The binder covers a mostly helical surface of an HPt domain-containing protein from Pseudomonadota. Phenylalanine, leucine and isoleucine side chains lie there beside a stretch rich in glycine and alanine, with charged and polar residues around them. The structures and binding effects described here all come from computer prediction, not from experiment.

Target sequence: MNKNDNKTTTTIPTYKVGVDATFLHGIIDGDKQFEKELLNIFCENAHRNMVRMQECINNNDNNGWYMATHAFKGASASIGAFDLAKALEKAQKRQDATAEEKKAMLQEIRDEFRYVLDFINEELLGMS

Starting binder: SKKEEKKREKKLKKLLKKFEKIAKKLKKLEKKGAPPEEIKKAQRKYLLQALRIYNEAREPVDGTDLADELQKLIKSQ

A model of the two together, with the target as the first chain:
Amino acid sequence: MNKNDNKTTTTIPTYKVGVDATFLHGIIDGDKQFEKELLNIFCENAHRNMVRMQECINNNDNNGWYMATHAFKGASASIGAFDLAKALEKAQKRQDATAEEKKAMLQEIRDEFRYVLDFINEELLGMS
Amino acid sequence: SKKEEKKREKKLKKLLKKFEKIAKKLKKLEKKGAPPEEIKKAQRKYLLQALRIYNEAREPVDGTDLADELQKLIKSQ
């Protein structure tokens, strides 16, 4: 009996965590006011830069694309959103890519941001 | 528009000026061995100001890569 005792943690995680919580909490050190300010400013940064990236696709603005991805990458790394920062670095290196390629990269970045946003919403919800 | 660009540049200049003061204060606190809570408060101000700069910057910030400076600061903790 109990060949099924090899129950492991292979039961399925249903989602990816978008932020390295150890990195972030090392900075925050329990300061809830600071955490709220930090995460709200990051969300503003993410929104503004994703809008800017879309505008750069529409206007064929390669330099603007480079600048927006650079800024968004820096902000992402600052809070421990390292997978999002990786996607942004890839996009930054492709500033001469076609509009269709940039649309695909921006969609990947939006998907990575959703994992980050899920983390942020859980953090902010836990502060009640 | 040209008016909105000028407003953004003015805001960015103010943010960079304040960032220099925050960075200088953090360096001074670290050098004198200030209490850890005081250093942590200054580090948080540093990080918030850097993110505000990232929000406003349309061109590379001169003199340093802010991401690199932030990573150095965080690693030194």

The binder is a 77-residue minibinder with three helices. From helix 2, its Leu47, Leu48 and Leu51 rest against the target's Phe34, Glu37, Leu38, Ile41 and Ala75. On either side, binder Arg44 hydrogen-bonds to the backbone of target Ile28 and pairs with Asp29, while binder Asn55 hydrogen-bonds to target Asn45. The binder's Pro60, in a loop, meets target Met67, and its Ile74, on helix 3, meets target Phe23. Each mutant is made from, and compared with, the best design so far, which I call the template.

## Mutant 1: N55Y/I74V

N55Y/I74V is predicted to impair binding. In the template, binder Asn55 hydrogen-bonds to both the side chain and backbone of target Asn45, and binder Ile74 leans on target Phe23. The mutant yields no reliable complex. Tyrosine may be too bulky for the first site, or valine too short for the second, but the pair cannot be separated.

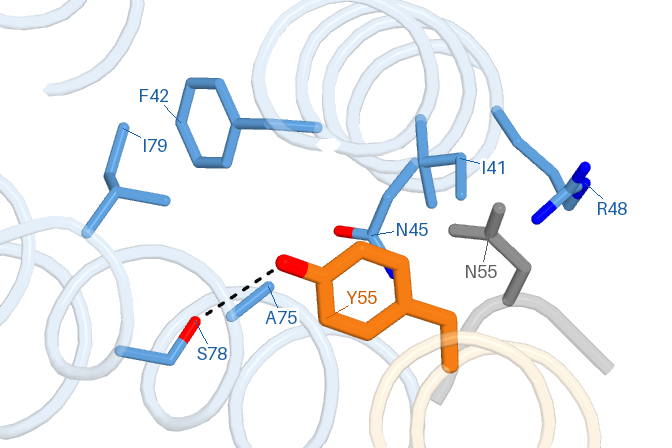
N55Y near target Ile41, Phe42, Asn45 and Arg48, with the old side chain gray, the new one orange and target residues blue. In every panel, a dashed line is a polar contact in that particular model; the text follows the consensus of the predictions, so the two can differ.

## Mutant 2: S76A

S76A leaves predicted binding about the same. Neither serine nor alanine at this end of helix 3 keeps a steady hold on the target. Binder Ala67 and Leu70 pick up contacts with target Gly74 and Ser78, without evident benefit, and the template stays.

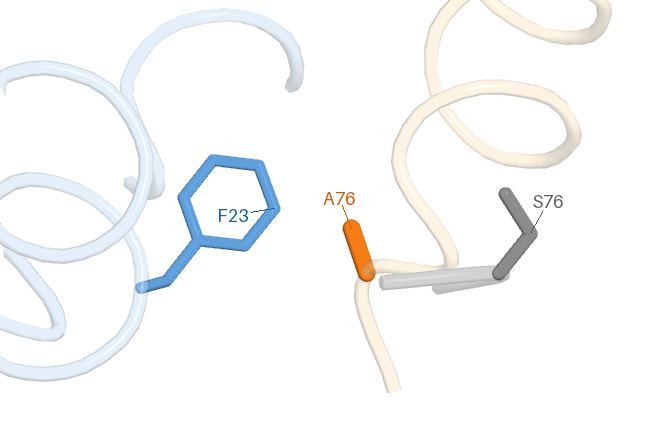
S76A near target Phe23, with the old binder laid onto the new pose.

## Mutant 3: Q71H

Q71H brings a large predicted gain. The glutamine on helix 3 only grazes target Ala77, whereas histidine lies against target Phe23 and hydrogen-bonds to the backbone of Ala77 and Ser78. Its flat ring, with polar nitrogens on the edge, seems well suited to a spot offering both an aromatic neighbor and exposed backbone.

Binder Leu47, Leu51 and Pro60 also gain contacts, with target Ser78, Ile79 and His70 respectively, although binder Arg44 gives up its salt bridge to target Asp29. This mutant becomes the template.

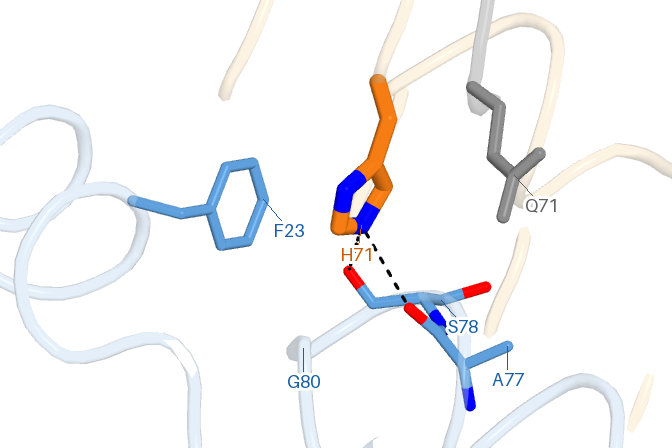
Q71H with target Phe23, Ala77, Ser78 and Gly80.

## Mutant 4: F19L/L73A

F19L/L73A is predicted to improve binding. Neither position, on helices 1 and 3, holds a steady target contact before or after. Binder Lys75 now reaches target Phe23, while binder Arg44 and Arg52 stop packing on target Ile27 and Ile41. The smaller side chains may let the helices settle differently, but the contacts offer no clear explanation. Both edits are carried forward.

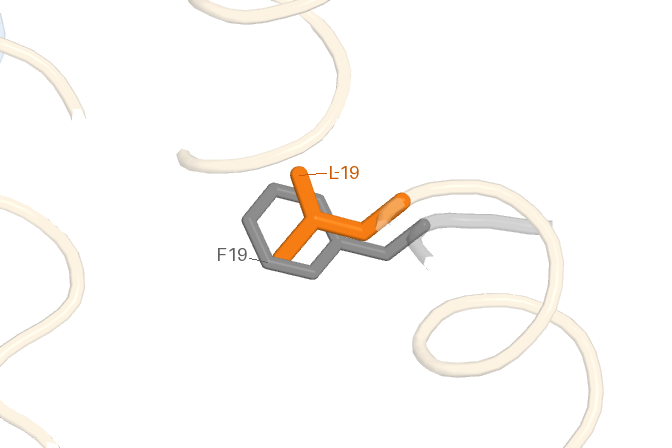
F19L, with no target residue close enough to draw.

## Mutant 5: R44K

With R44K, the predicted loss is large. By now Arg44, on binder helix 2, hydrogen-bonds to the backbone of target Ile27 and Ile28, lies against Phe34 and forms a salt bridge with Asp31. Lysine keeps much of this but drops the hydrogen bond to Ile27. Elsewhere, binder His71 lets go of target Ser78, and binder Leu47 of target Phe23.

Positive charge alone is apparently not enough. Arginine's broad guanidinium group can engage several acceptors at once, which may steady the whole pose. The template keeps it.

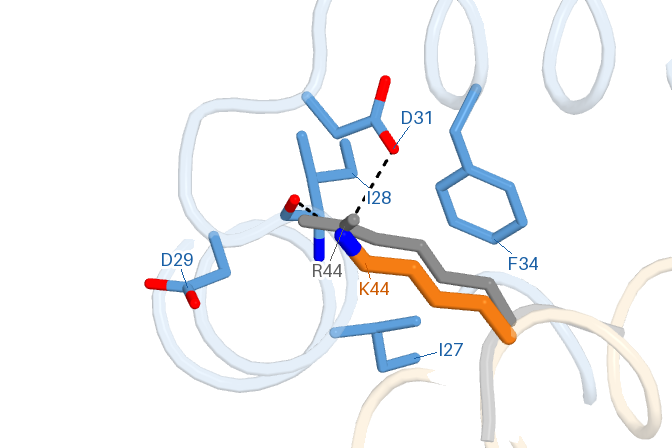
R44K among target Ile27, Ile28, Asp29, Asp31 and Phe34.

## Mutant 6: L48I

L48I is predicted to impair binding severely. Binder Leu48 sits against target Phe34, Glu37 and Leu38, and with isoleucine no dependable pose emerges. The two are equal in size and similarly hydrophobic, so shape is the likely problem: isoleucine branches next to the backbone, moving bulk away from the tip. Leucine stays.

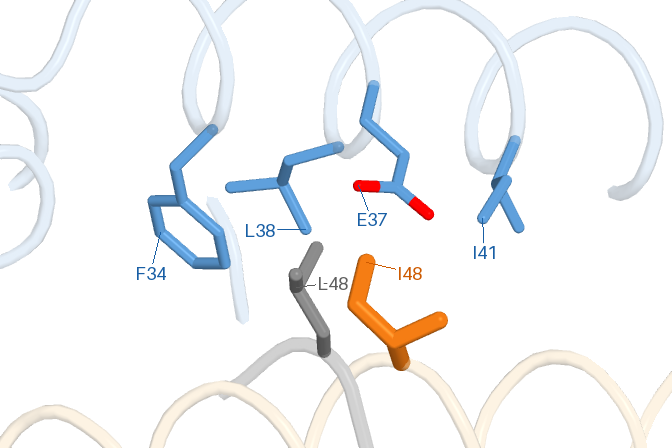
L48I facing target Phe34, Glu37, Leu38 and Ile41.

## Mutant 7: R52L

A large predicted loss follows R52L. The template's Arg52 reaches from helix 2 to form a salt bridge with target Glu37, which leucine cannot do. The mutant's placement is too uncertain to read contacts from, but losing that charge pair is a plausible cause. The edit is dropped.

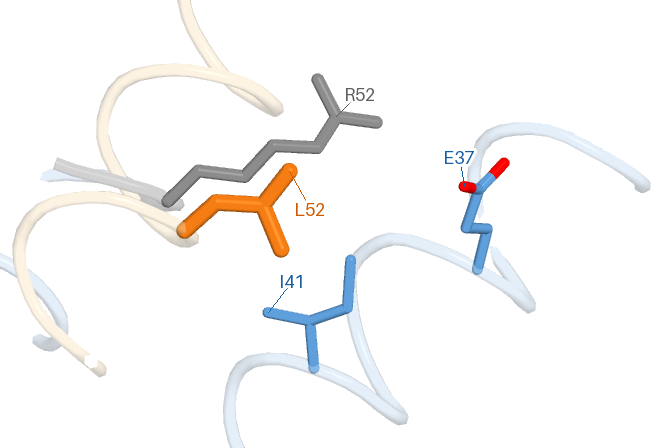
R52L beside target Glu37 and Ile41.

## Mutant 8: R44E

R44E is predicted to impair binding heavily, and no trustworthy complex forms. Glutamate cannot replace the hydrogen bonds that arginine donates to the target backbone, and it would bring negative charge toward target Asp29 and Asp31. Taken with the lysine result, this suggests the site needs both arginine's charge and its geometry. The template is unchanged.

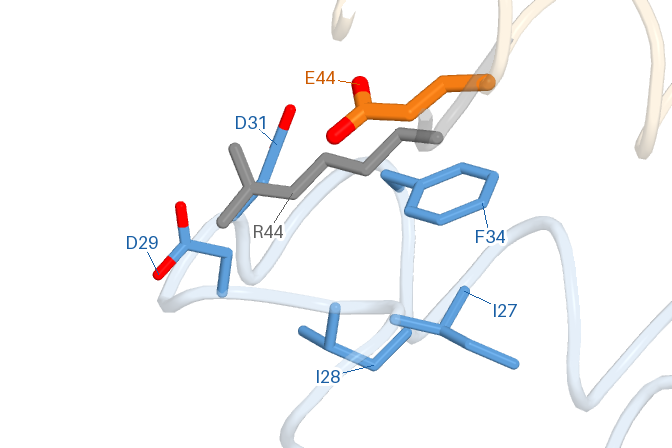
R44E with target Ile27, Ile28, Asp29, Asp31 and Phe34.

## Mutant 9: E59D/H71A

For E59D/H71A, the prediction is a large loss. Binder Glu59, in the loop, only brushes target Met67, while binder His71 contacts target Phe23, Ala77 and Ser78. The mutant has no well-defined pose. Given the gain predicted when histidine arrived, its removal is the natural suspect, though the shorter loop residue may contribute. Neither edit is kept.

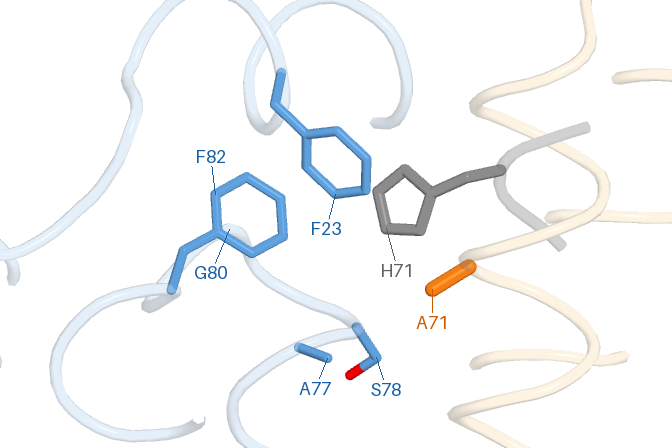
H71A near target Phe23, Ala77, Ser78, Gly80 and Phe82.

## Mutant 10: Y54F

Y54F is predicted to impair binding sharply. Binder Tyr54, on helix 2, lies over target Gly74 and Ala75, whose small size leaves room for a ring. Phenylalanine removes only the hydroxyl, yet the binder no longer docks convincingly. No hydrogen bond from that hydroxyl to the target is evident, so the contacts leave this unexplained. Tyrosine remains.

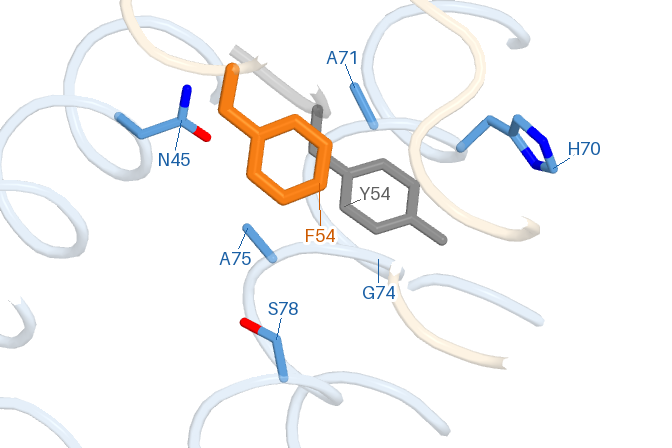
Y54F near target His70, Ala71, Gly74, Ala75 and Ser78.

## Mutant 11: R58P

R58P gives a predicted gain. The binder's Arg58, in the loop after helix 2, sits close to the like-charged Arg52 of the target. Proline removes that charge and only skims target Met67 and His70. Neighboring binder Glu59 now packs on target Met67, while binder Ala67 leaves target Ser78. Relief of repulsion, a stiffer loop, or both could account for the result. This is the new template.

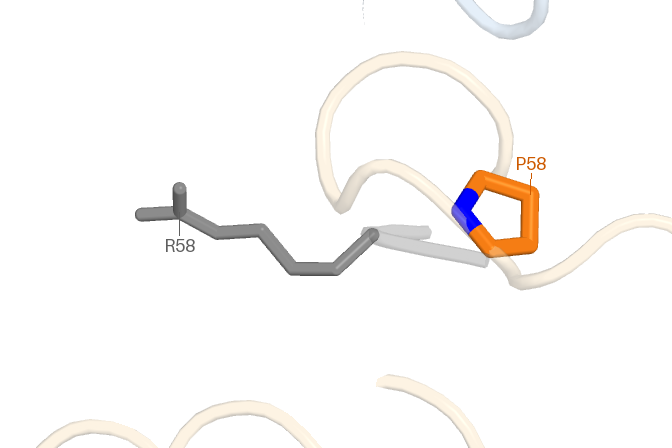
R58P, with the old binder laid onto the new pose and no target residue close enough to draw.

## Mutant 12: D68K

D68K is predicted to impair binding. Neither aspartate nor lysine at this helix 3 position makes a lasting target contact, and the one addition is binder Arg44 touching target Ile27. The contacts do not account for the loss, though reversing a charge in an already lysine-rich binder could matter. Aspartate is retained.

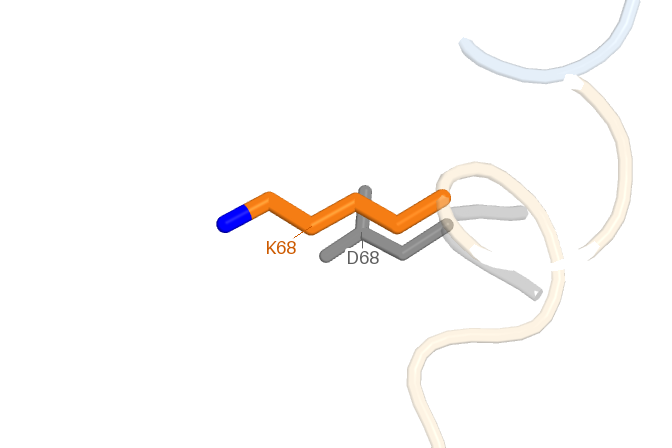
D68K, with no target residue near enough to show.

## Mutant 13: K40L/E56V

The predicted loss from K40L/E56V is large. Binder Lys40, early in helix 2, hydrogen-bonds to the backbone of target Gly26 and pairs with Asp29. Leucine touches target Ile27 and Asp29 but makes neither polar link. Binder Glu56 has no steady partner, and valine there just grazes target Arg48.

Binder Leu47, Leu51 and Ala67 also lose contacts with target Phe23, Ile79 and Ala77, despite a new backbone hydrogen bond from binder Pro58 to target Arg52. Losing the lysine seems the likelier cause, though it is not isolated. The template stands.

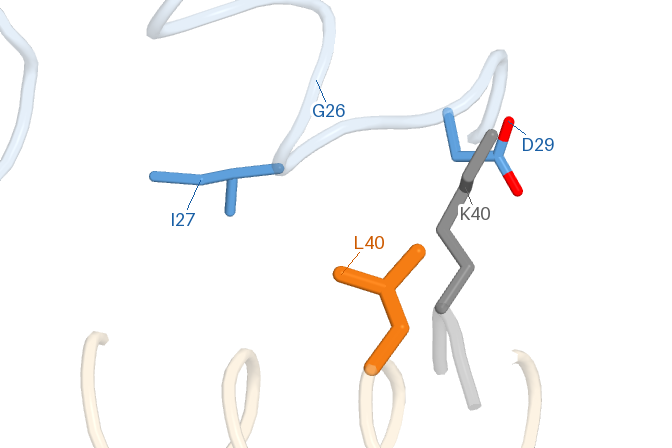
K40L next to target Gly26, Ile27 and Asp29.

## Mutant 14: P58E

P58E results in a predicted loss. Glutamate trades proline's light touch on target Met67 and His70 for a salt bridge with target Arg48. Binder Glu59 comes away from target Met67, while binder Ala67 regains target Ser78. Since even a complementary charge falls short of proline, the shape of the loop probably matters as well as its charge. Proline stays.

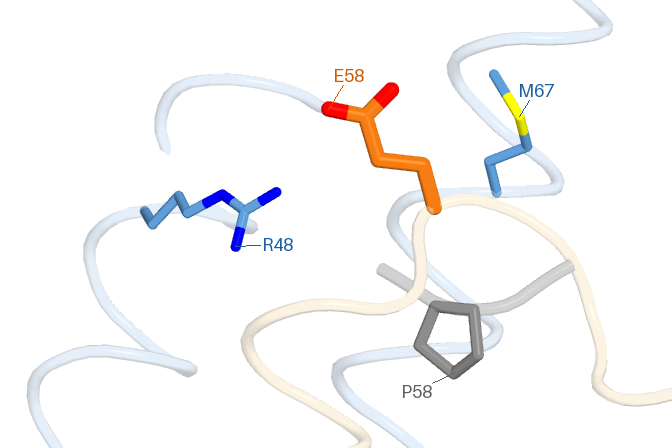
P58E with target Arg48 and Met67, the old binder laid onto the new pose.

## Mutant 15: K40V/R52H

K40V/R52H is predicted to impair binding greatly. Valine at binder position 40 holds no steady contact, forfeiting lysine's links to target Gly26 and Asp29. Histidine at binder position 52 rests on target Ile41 in place of arginine's salt bridge with Glu37. Two charge pairs vanish together, so either or both could be responsible, and the edits are set aside.

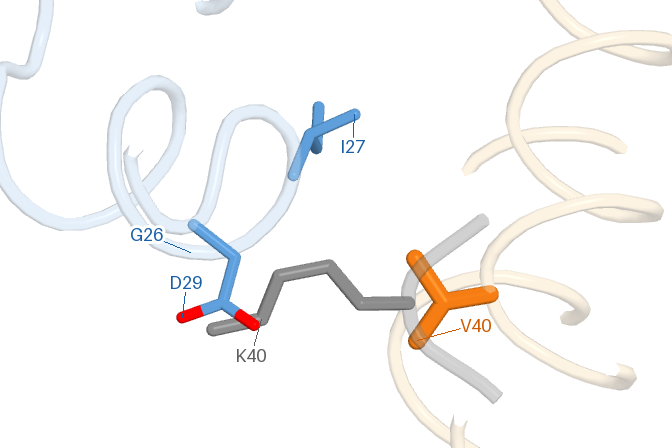
K40V near target Gly26, Ile27 and Asp29.

## Mutant 16: Q43R

Q43R produces a large predicted loss. Binder Gln43, on helix 2, makes only glancing contact with target Ile27, yet the arginine mutant has no credible pose. So slight a contact explains little. Perhaps a longer, charged side chain crowds the binder's nearby Lys40 and Arg44. Glutamine is kept.

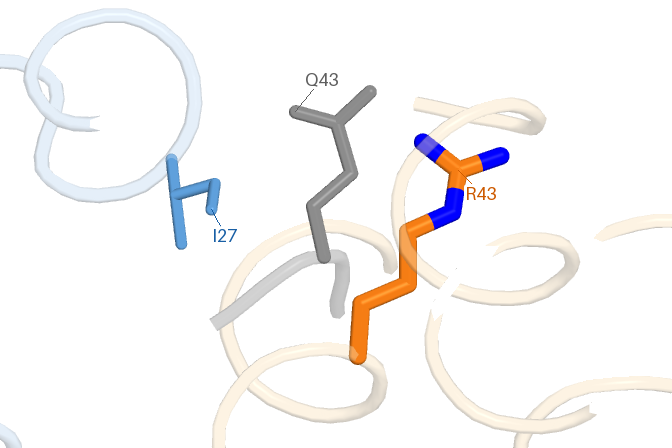
Q43R beside target Ile27.

## Mutant 17: L70H

L70H is predicted to impair binding substantially. Leu70, on binder helix 3, rests on target Ser78, whereas histidine finds no steady partner. Helix 2 contacts also change: binder Leu51 swaps target Ile79 for Leu38, and binder Tyr54 gains target Asn45 and Ala71. Binder Leu47 leaves target Phe23, and binder Lys40 loses its hydrogen bond to target Gly26. A polar ring here may disturb how the helices sit together, so the template keeps leucine.

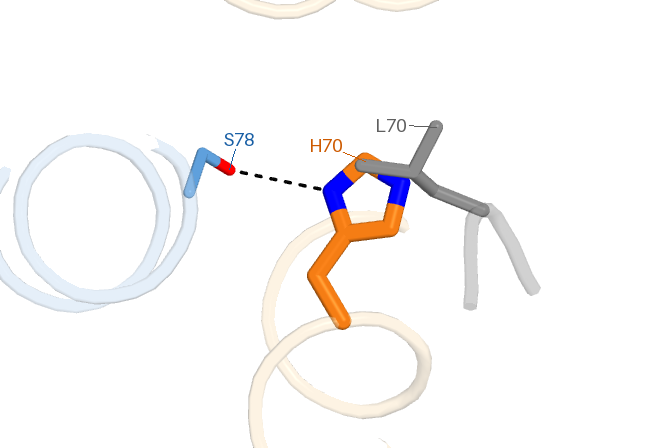
L70H near target Ser78, with the old binder laid onto the new pose.

## Mutant 18: P36Q

With P36Q, predicted binding is essentially unchanged. The position lies at the start of binder helix 2, and neither residue engages the target steadily, which fits the neutral outcome. The edit is not carried forward.

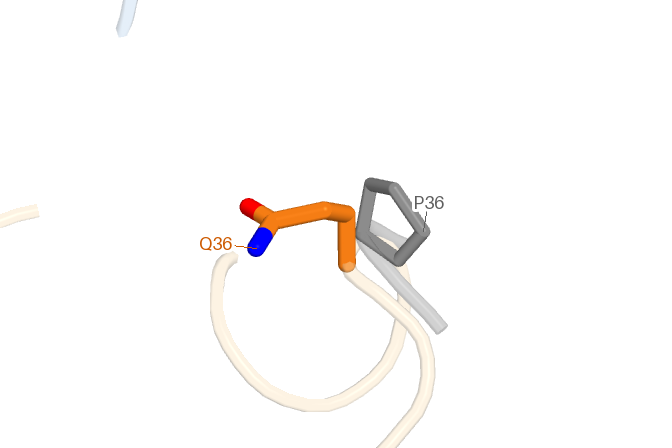
P36Q, with no target residue close enough to appear.

## Mutant 19: L51Y

L51Y leads to a large predicted loss. Binder Leu51 nestles among target Ile41, Ala75 and Ile79, and with tyrosine no reliable complex is found. A long, rigid ring with a polar tip is probably too much for this hydrophobic recess. The template keeps leucine.

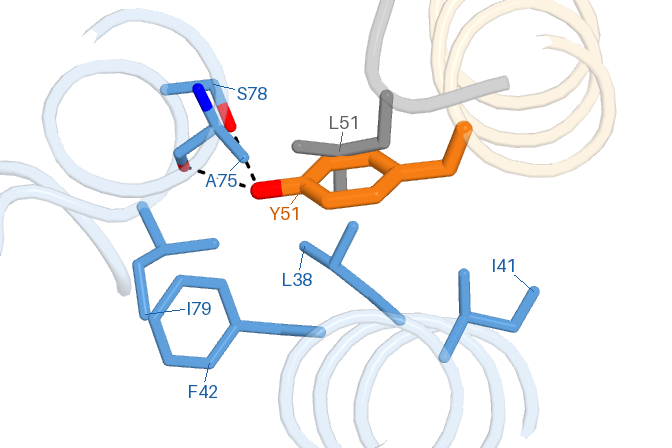
L51Y facing target Leu38, Ile41, Phe42, Ala75, Ser78 and Ile79.

## What the target wants

The best design is mutant 11, which carries F19L/R58P/Q71H/L73A. It has a confidently modelled interface and a large predicted gain over the starting binder.

Final binder: SKKEEKKREKKLKKLLKKLEKIAKKLKKLEKKGAPPEEIKKAQRKYLLQALRIYNEAPEPVDGTDLADELHKAIKSQ

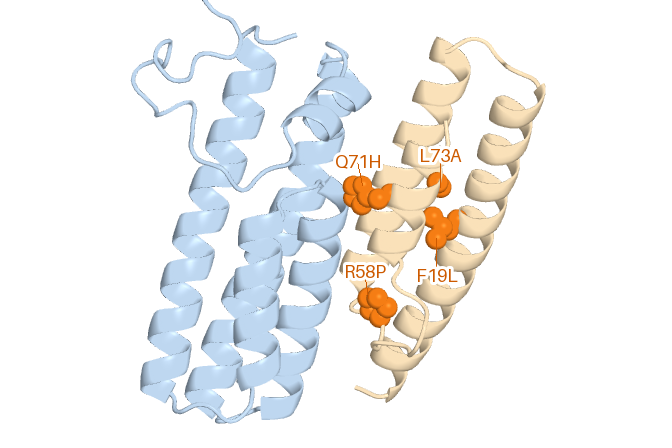
The whole final complex, target pale blue and binder pale orange, with side chains that differ from the start shown as orange spheres.

The predictions favor a closely fitted hydrophobic center on binder helix 2. Leu47, Leu48 and Leu51 cover the target patch that includes Phe23, Phe34, Leu38, Ile41 and Ile79, and binder Tyr54 lies over target Gly74 and Ala75. Even isoleucine at 48 or phenylalanine at 54 fares badly, as does the bulkier tyrosine at 51.

Around that center, they favor long, positive side chains facing the target's acids: binder Arg44 for Asp31 and the nearby backbone, and binder Arg52 for Glu37. Binder Lys40 at target Asp29 and binder Asn55 at target Asn45 also look worth keeping, although both are changed only alongside other edits.

On helix 3, the clearest predicted gain comes from His71, which combines packing on target Phe23 with hydrogen bonds to the backbone of Ala77 and Ser78. Binder Leu70 and Ile74 add hydrophobic contact beside it. In the loop, proline is preferred at 58, near Pro60 and its seat on target Tyr66, Met67 and His70.

The predictions argue against replacing salt bridges with hydrophobic side chains, against lysine or glutamate at binder position 44, and against adding positive charge at 43 or 68. Positions without a steady target contact still deserve care: the edits at 36 and 76 are neutral, but the one at 68 and the pair at 19 and 73 both shift predicted binding.